# Side-chain substitutions in a minibinder for a DUF1795 protein

The target is a DUF1795 domain-containing protein from Eubacterium: MQKLLIGNAFDSFLLCEGEVDTSNTFAINGRINQKFYNADELEAIPDEFVYWRDIKHIFFEMIKGHKVPSKMKLVFALSKTKYSDILMKSQMAISESEIGGLYIHVMFEDNSLHIITGTSINTFTMDKTLDKYWDKTISNFLSEHFNCDLL

The starting binder has 63 residues: SREEIRPNRDDVDPDAPEFVIPITPEERRRLLEAAADDPERRAFLLLLGLLFGPEVVIRRARR

Predicted starting complex, target first:
């Protein structure tokens, strides 16, 4: 496997929101500001949140050269362009339009890291097939990045 | 407030399994060495808590 830079791991994910607490609190709302764009530009934007690859440098500047932050929170989401593939692979019997979101909550506080997966489905269901697949996907994703970067 | 459209970290599903990815001191050292000359990588390792914890624990939010 090609050596993968760990700093690029989330580049294909969207950022819903972020917070970094150092001597100050810094927060970024990842939601696209629709008023910034004309109708043609909005039509070309498939997701309602910014890609991590396009905004991550701001977070890196907030923590570069500083003491360890007391708190960090990042909420990532899977791009809607990936929903058909994930439904096919998970074999969950719902349509793409029923997926409200697939999330990764990354939370650091008290020198402790917590990763919490999230699944939002727009209709009520007790079928956990997508949830289980998403958990496994994220677990494998993180494991592979650690192993790939050990070279 | 719009927290109702995304799962909350405080609302973890107690019936869901957790996944644990252990990070050995050797793995941590290798990750730090790989990032030694790259402030962006070092910042990202800090963001994931890889500099401080022996493991990454993954849990599921309650729907």
């Amino acid at each position: 496997m090609q050596k993968l830079l760990i700093g690029n791991a989330f580049d294909s994910f969207l950022l819903c929101e972020g917070e970094v607490d150092t001597s100050n609190t810094f927060a970024i709302n990842g939601r696209i500001n629709q008023k910034f764009y004309n109708a043609d530009e909005l039509e070309a934007i498939p997701d309602e949140f910014v890609y991590w690859r396009d905004i991550k440098h701001i977070f890196f500047e907030m923590i570069k050269g500083h003491k360890v932050p007391s708190k960090m929170k990042l909420v990532f989401a899977l791009s809607k362009t990936k929903y058909s593939d994930i439904l096919m692979k998970s074999q969950m019997a719902i349509s793409e339009s029923e997926i409200g979101g697939l999330y990764i909550h990354v939370m650091f506080e008290d020198n402790s890291l917590h990763i919490i997966t999230g699944t939002s489905i727009n209709t009520f269901t007790m079928d956990k097939t997508l949830d289980k697949y998403w958990d496994k996907t994220i677990s494998n994703f993180l494991s592979e990045h650690f192993n790939c970067d050990l070279l | 407030s719009r927290e109702e459209i995304r799962p909350n970290r405080d609302d973890v599903d107690p019936d869901a399994p957790e996944f644990v990815i252990p990070i050995t001191p050797e793995e941590r050292r290798r990750l730090l060495e790989a990032a030694a000359d790259d402030p962006e990588r070092r910042a990202f390792l800090l963001l994931l808590g890889l500099l401080f914890g022996p493991e990454v624990v993954i849990r599921r939010a309650r729907r």

All structures and binding outcomes here are computed, and none has been checked by experiment.

The site combines a strand edge with a largely hydrophobic surface. The binder's second strand forms backbone hydrogen bonds with target I115 and T117, while its second helix lies against target I6, F10, F60, I63 and M72. Its first strand and first helix meet the target between D135 and L150, and its N-terminal loop passes target E17 and Y103.

Each step makes one substitution in the template, the best binder so far.

## Step 1: G53V

Does G53V make the binder less effective at binding the target?

Prediction: No, far more effective.

Binder G53 sits in the loop before the second strand and has no steady target contact. Valine packs against target F108, S112 and L113, and binder V57 gains a backbone hydrogen bond to that same L113. The branched side chain probably covers an unused patch and helps extend the strand pairing. G53V joins the template.

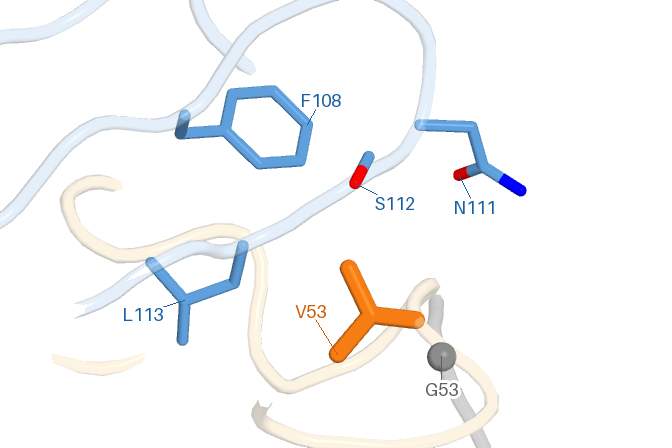
G53V beside target F108, N111, S112 and L113, with the old residue in gray, the new one in orange and the target in blue. Here and below, any dashes link polar atoms that lie close in one sampled model; the description keeps to bonds found in a majority of the models.

## Step 2: V56W

Should V56W be considered a gain-of-binding variant?

Prediction: No, it is expected to lose a great deal of binding.

On the binder's second strand, V56 nestles against target L113, I115 and F146. The tryptophan variant cannot be placed reliably on the target, so its contacts are unknown. The double ring is probably too large for this space, and valine stays.

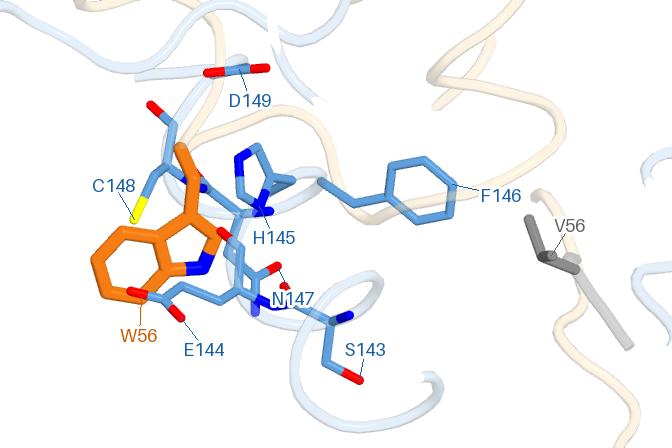
V56W laid onto the template's pose, near target S143 through D149.

## Step 3: E4I

If you tried E4I, what would you anticipate for binding?

Prediction: Essentially no change.

E4, in the binder's N-terminal loop, has no lasting partner. Isoleucine reaches target C16, F49 and Y103, while binder L46 loses target I63. Extra contacts from a possibly mobile loop need not add up to a benefit. The template keeps E4.

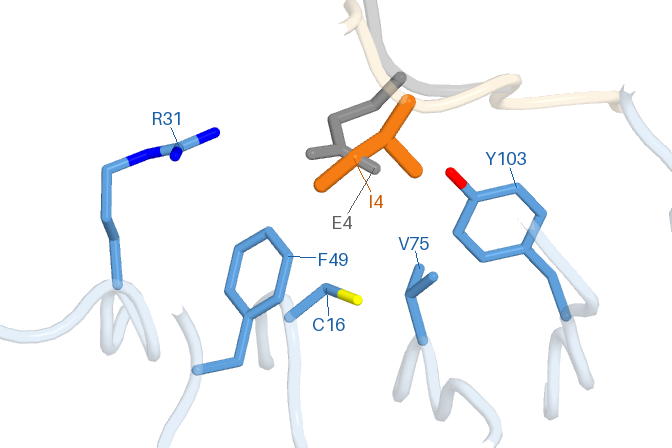
E4I with target C16, F49 and Y103.

## Step 4: P7L

True or false: does the P7L variant bind less tightly than the template?

Prediction: True, it is modelled to bind less tightly.

P7, in the same loop, only grazes target H105. Leucine packs against that histidine, but binder F19, I21 and L47 lose contact with target S139, S143 and V20, respectively. Accommodating the larger side chain may disturb the fit elsewhere. Proline stays.

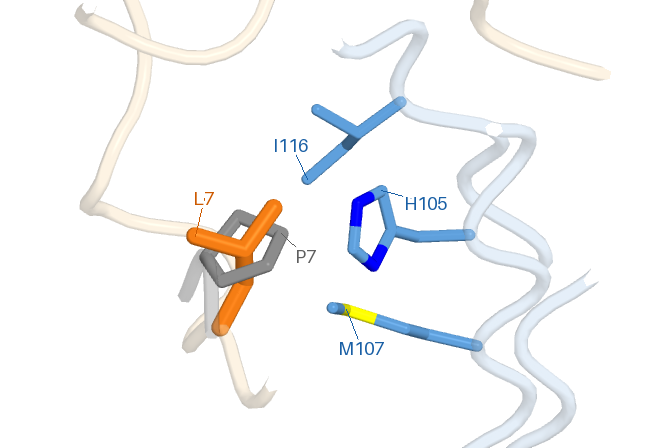
P7L with target H105, M107 and I116.

## Step 5: L47A

What consequence would you predict L47A to have for target engagement?

Prediction: Probably much weaker engagement.

L47 projects from the binder's second helix into a pocket of target V20, W52, I63 and M72. Alanine touches only target I63 and P69. A lone methyl group likely leaves much of this hydrophobic space empty, and leucine is retained.

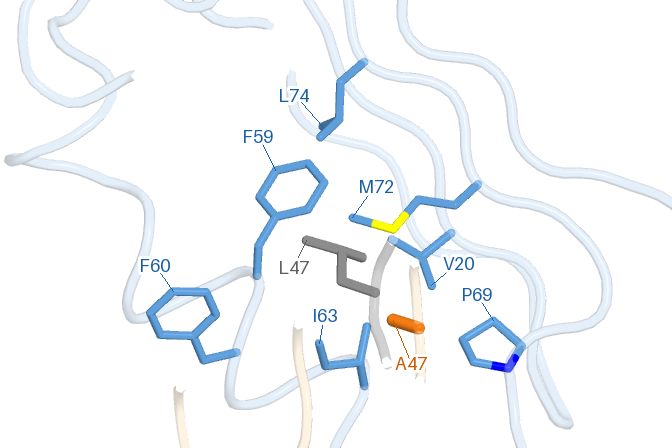
L47A among target V20, I63, P69 and M72.

## Step 6: V56M

Does V56M render the binder less effective at binding?

Prediction: Yes, far less effective.

Methionine keeps valine's contacts with target L113 and F146 but loses target I115. Together with the tryptophan result, this suggests that the position needs a compact side chain, and that being hydrophobic is not enough. Valine's branching near the backbone also suits a strand. V56 stays.

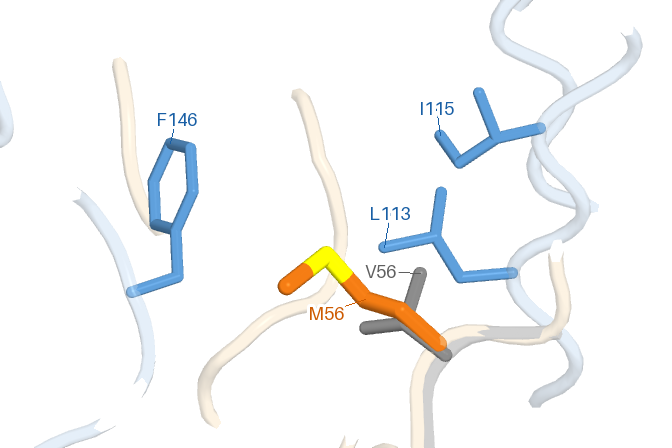
V56M with target L113, I115 and F146.

## Step 7: L48M

Should L48M count as a gain-of-binding variant?

Prediction: Yes, it gains predicted binding.

L48, on the binder's second helix, only skims target M72, L74, V106, F108 and L113. Methionine packs against target F10. Its longer, unbranched chain may adapt better to this hydrophobic surface. Other changes could also contribute, including a new salt bridge from binder R30 to target D149. The template now carries G53V and L48M.

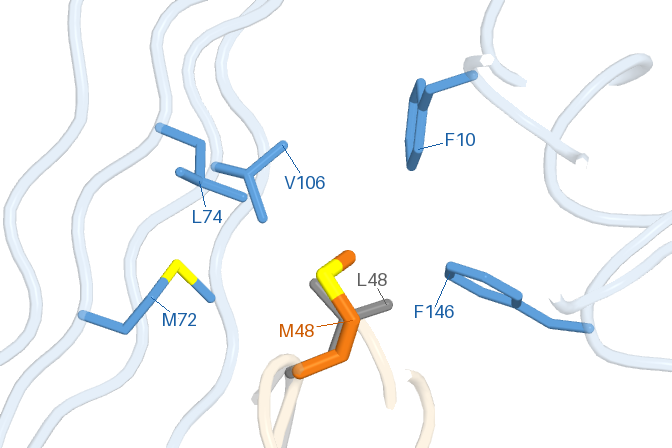
L48M with target F10, M72, L74, V106 and F146.

## Step 8: I58E

What outcome for binding would you anticipate from I58E?

Prediction: A steep decline.

I58, on the binder's second strand, rests against target S139 and L142. With glutamate, no trustworthy bound arrangement emerges. The likely problem is the cost of moving a charged group out of water and into a spot suited to hydrocarbon. Isoleucine stays.

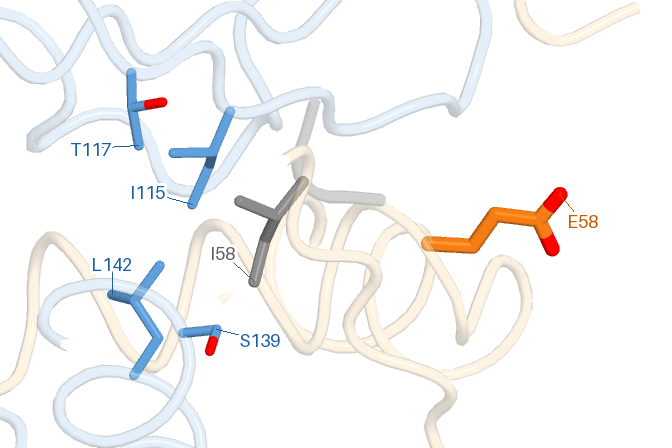
I58E laid onto the template's pose, with target I115, T117, S139 and L142.

## Step 9: R6K

The R6K variant binds less tightly than the template: true or false?

Prediction: True, it is expected to bind far less tightly.

In this template, binder loop residue R6 holds no steady contact. Lysine forms a salt bridge with target E17 and packs against target Y103, while the bridge from binder R30 to target D149 disappears. The contacts do not readily explain so large a drop. Arginine is retained.

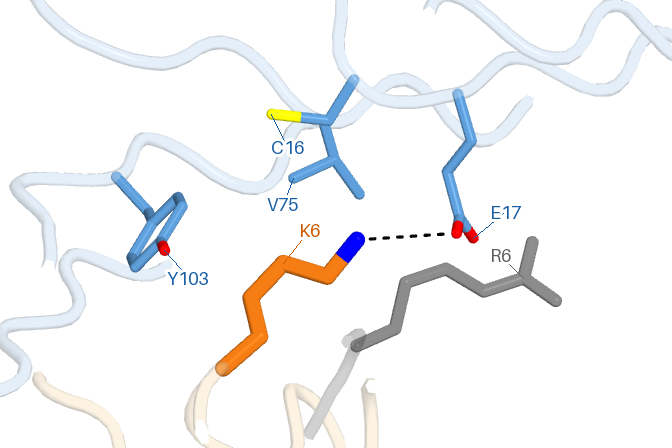
R6K with target E17 and Y103, the template laid onto the variant's pose.

## Step 10: E40Q

What would E40Q do to target engagement?

Prediction: Probably weaken it greatly.

E40, on the binder's second helix, lies against target F60, and so does glutamine. The two are similar in shape, but glutamine is neutral. Lost attraction to nearby target K56 is one possible cause, though the local contacts do not establish it. E40 stays.

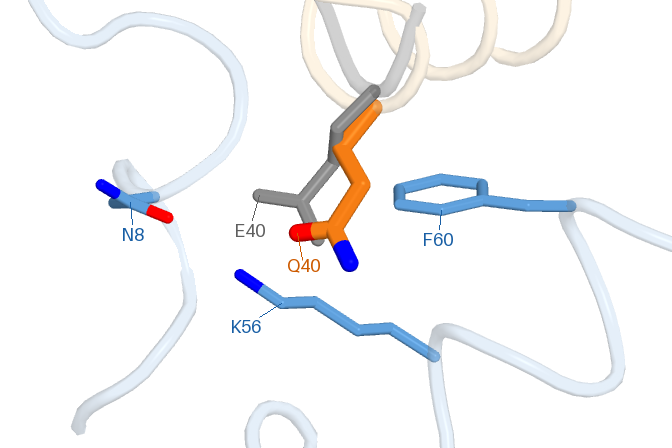
E40Q with target N8, K56 and F60.

## Step 11: L47E

Does L47E leave the binder less effective at binding?

Prediction: Yes, much less effective.

Binder L47 now contacts target V20, W52, F60, I63 and M72. Glutamate merely brushes target G65, H66 and V68. The binder shifts, and its F44 and M48 both lose target F10. The nonpolar pocket appears to reject the charge, and the template is unchanged.

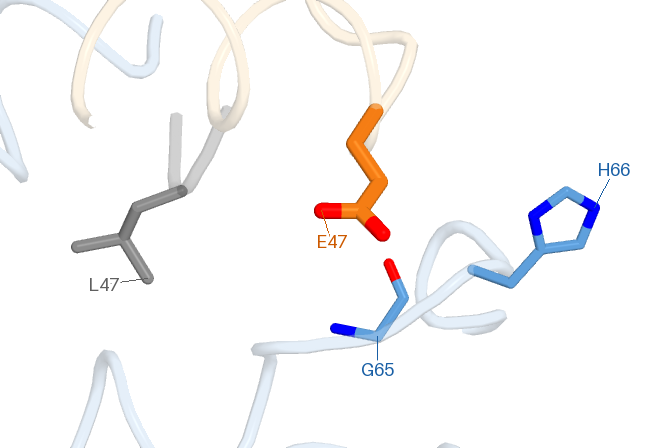
L47E with target G65 and H66, the template laid onto the variant's pose.

## Step 12: V53G

Should V53G be regarded as a gain-of-binding variant?

Prediction: No, its computed binding falls sharply.

Returning this binder loop position to glycine removes the packing against target F108, S112 and L113. This mirrors step 1 and indicates that valine still matters with M48 present. V53 stays.

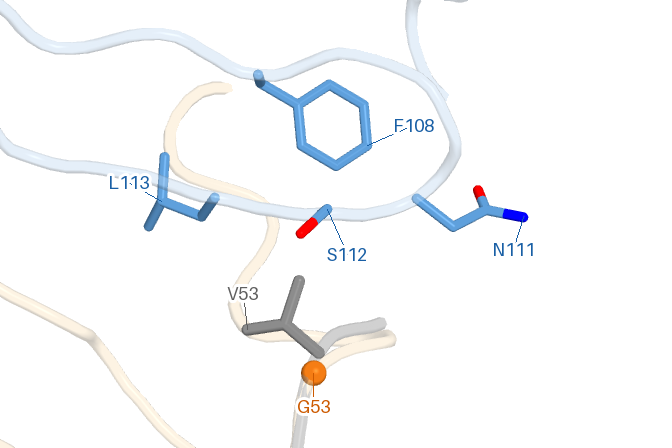
V53G with target F108, N111, S112 and L113.

## Step 13: R30L

If you tried R30L, how would you expect binding to respond?

Prediction: With a large decline.

R30, on the binder's first helix, forms a salt bridge with target D149. Leucine trades it for packing against target L150. A nonpolar contact seems a poor replacement for a positive charge beside this acidic residue, and arginine is kept.

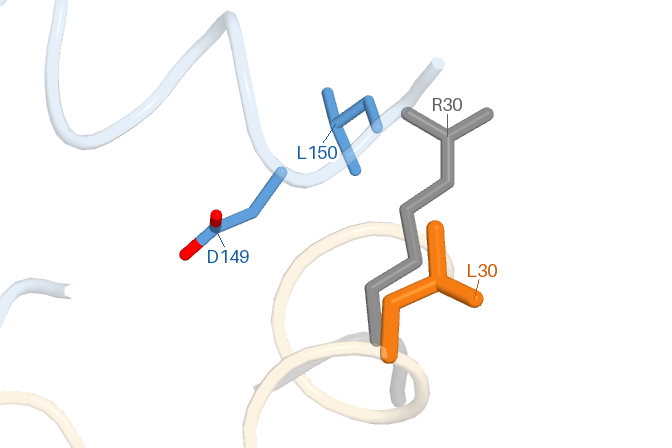
R30L with target D149 and L150.

## Step 14: R41G

The R41G variant binds less tightly than the template: true or false?

Prediction: False; it is modelled to bind more tightly.

R41, on the binder's second helix, packs against target I6, whereas glycine makes only glancing contact with target I6 and G7. Elsewhere, binder I21 and P22 gain target L150, and the P22 backbone forms a hydrogen bond to target N147, although binder M48 loses target F10.

Glycine usually destabilizes a helix, but removing a bulky, charged side chain may let the binder settle more favorably. R41G joins G53V and L48M in the template.

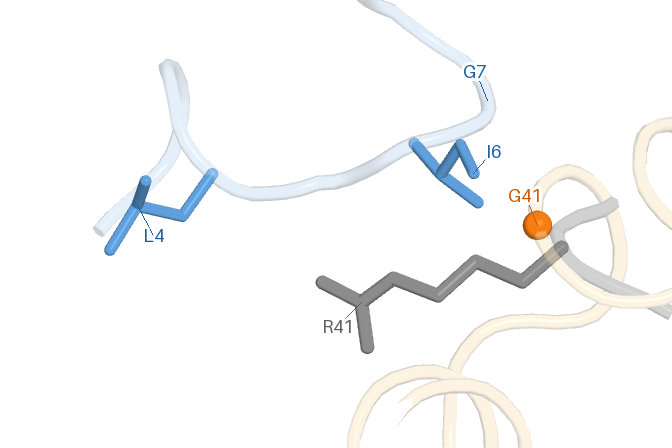
R41G with target L4, I6 and G7.

## Step 15: S1E

What consequence would S1E have for target engagement?

Prediction: Probably no real change.

Neither serine nor glutamate holds a target contact at the binder's N-terminus. The added charge presumably stays in water, where it matters little. The template keeps S1.

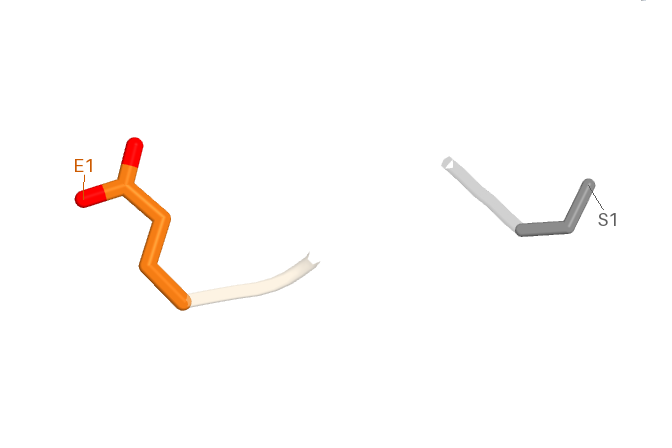
S1E with the template laid onto the variant's pose and no target residue close enough to draw.

## Step 16: L47E with G41 present

Does L47E render the updated template less effective at binding?

Prediction: Yes, far less effective.

This time glutamate stays by the pocket, touching target F59, I63 and M72, but lacks leucine's contacts with target V20, W52 and F60. The results for alanine and for glutamate in both templates suggest that binder position 47 needs both bulk and nonpolar character. Leucine stays.

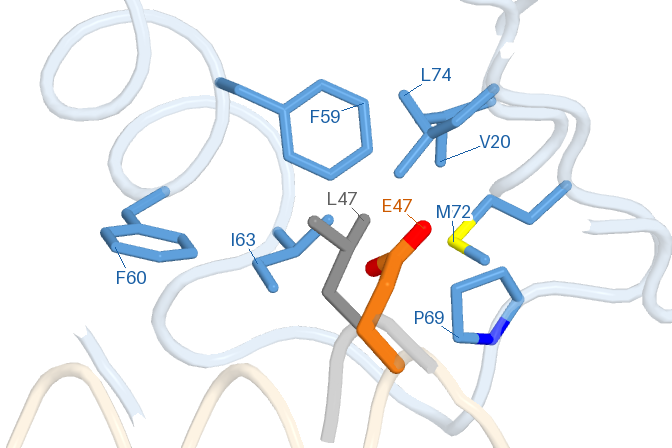
L47E among target V20, F59, F60, I63 and M72.

## Step 17: P7A

Should P7A be considered a gain-of-binding variant?

Prediction: No, the expected effect on binding is neutral.

Binder P7 now packs against target H105 and I116, and alanine keeps only the histidine contact. Since leucine fared worse in an earlier template, small size may matter more here than the proline ring. P7 is retained.

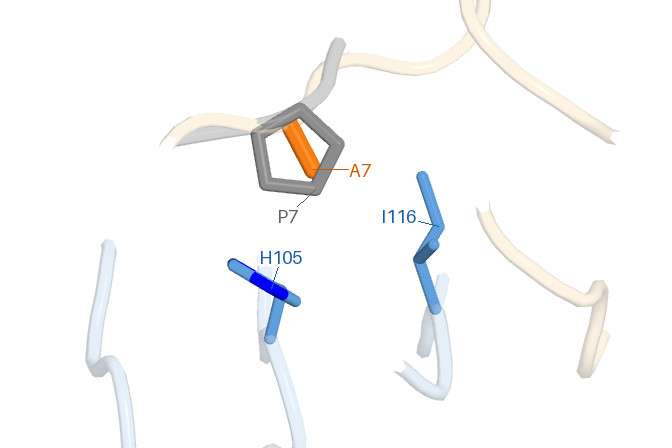
P7A with target H105 and I116.

## The resulting design

The best design is the step 14 variant, carrying R41G, L48M and G53V. It has a confidently modelled interface and is predicted to bind far better than the starting binder.

Its sequence is: SREEIRPNRDDVDPDAPEFVIPITPEERRRLLEAAADDPEGRAFLLLMGLLFVPEVVIRRARR

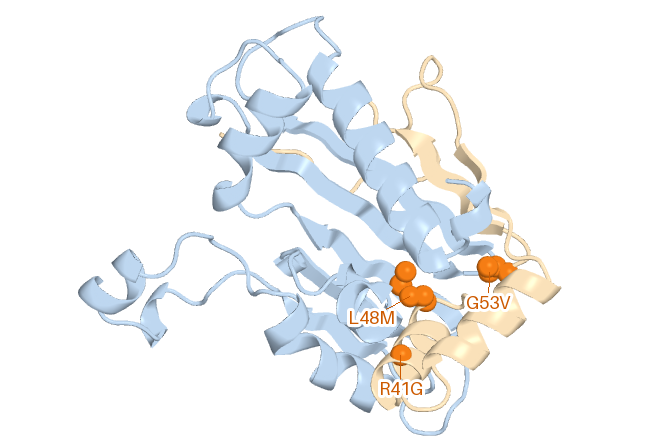
The whole complex, with the target in pale blue, the binder in pale orange and the R41G, L48M and G53V positions as orange spheres.

## What this target wants from a binder

The predictions favor a binder strand paired with target L113, I115 and T117, supported by hydrophobic side chains of suitable size. That means valine at binder position 53 to cover target F108 and L113, a compact valine at 56 against target I115 and F146, and isoleucine at 58 against target L142.

On the binder's second helix, they favor leucine at 47 for the pocket around target I63 and M72, flexible methionine at 48, and glycine over arginine at 41. Binder F44 also lies against target F10 and F60, though no substitution tests it. Binder R6, R30 and E40 are worth keeping: in the final model, R6 forms a salt bridge with target E17 and E40 with target K56, while the R30 bridge appears only in some models.

The predictions argue against a negative charge at binder position 47 or 58, a smaller residue at 47 or 53, and a larger one at 7 or 56. The substitutions tried at positions 1 and 4 make little difference. As E4I and R6K illustrate, a new local contact does not ensure better predicted binding, so each substitution is best judged by its effect on the whole interface.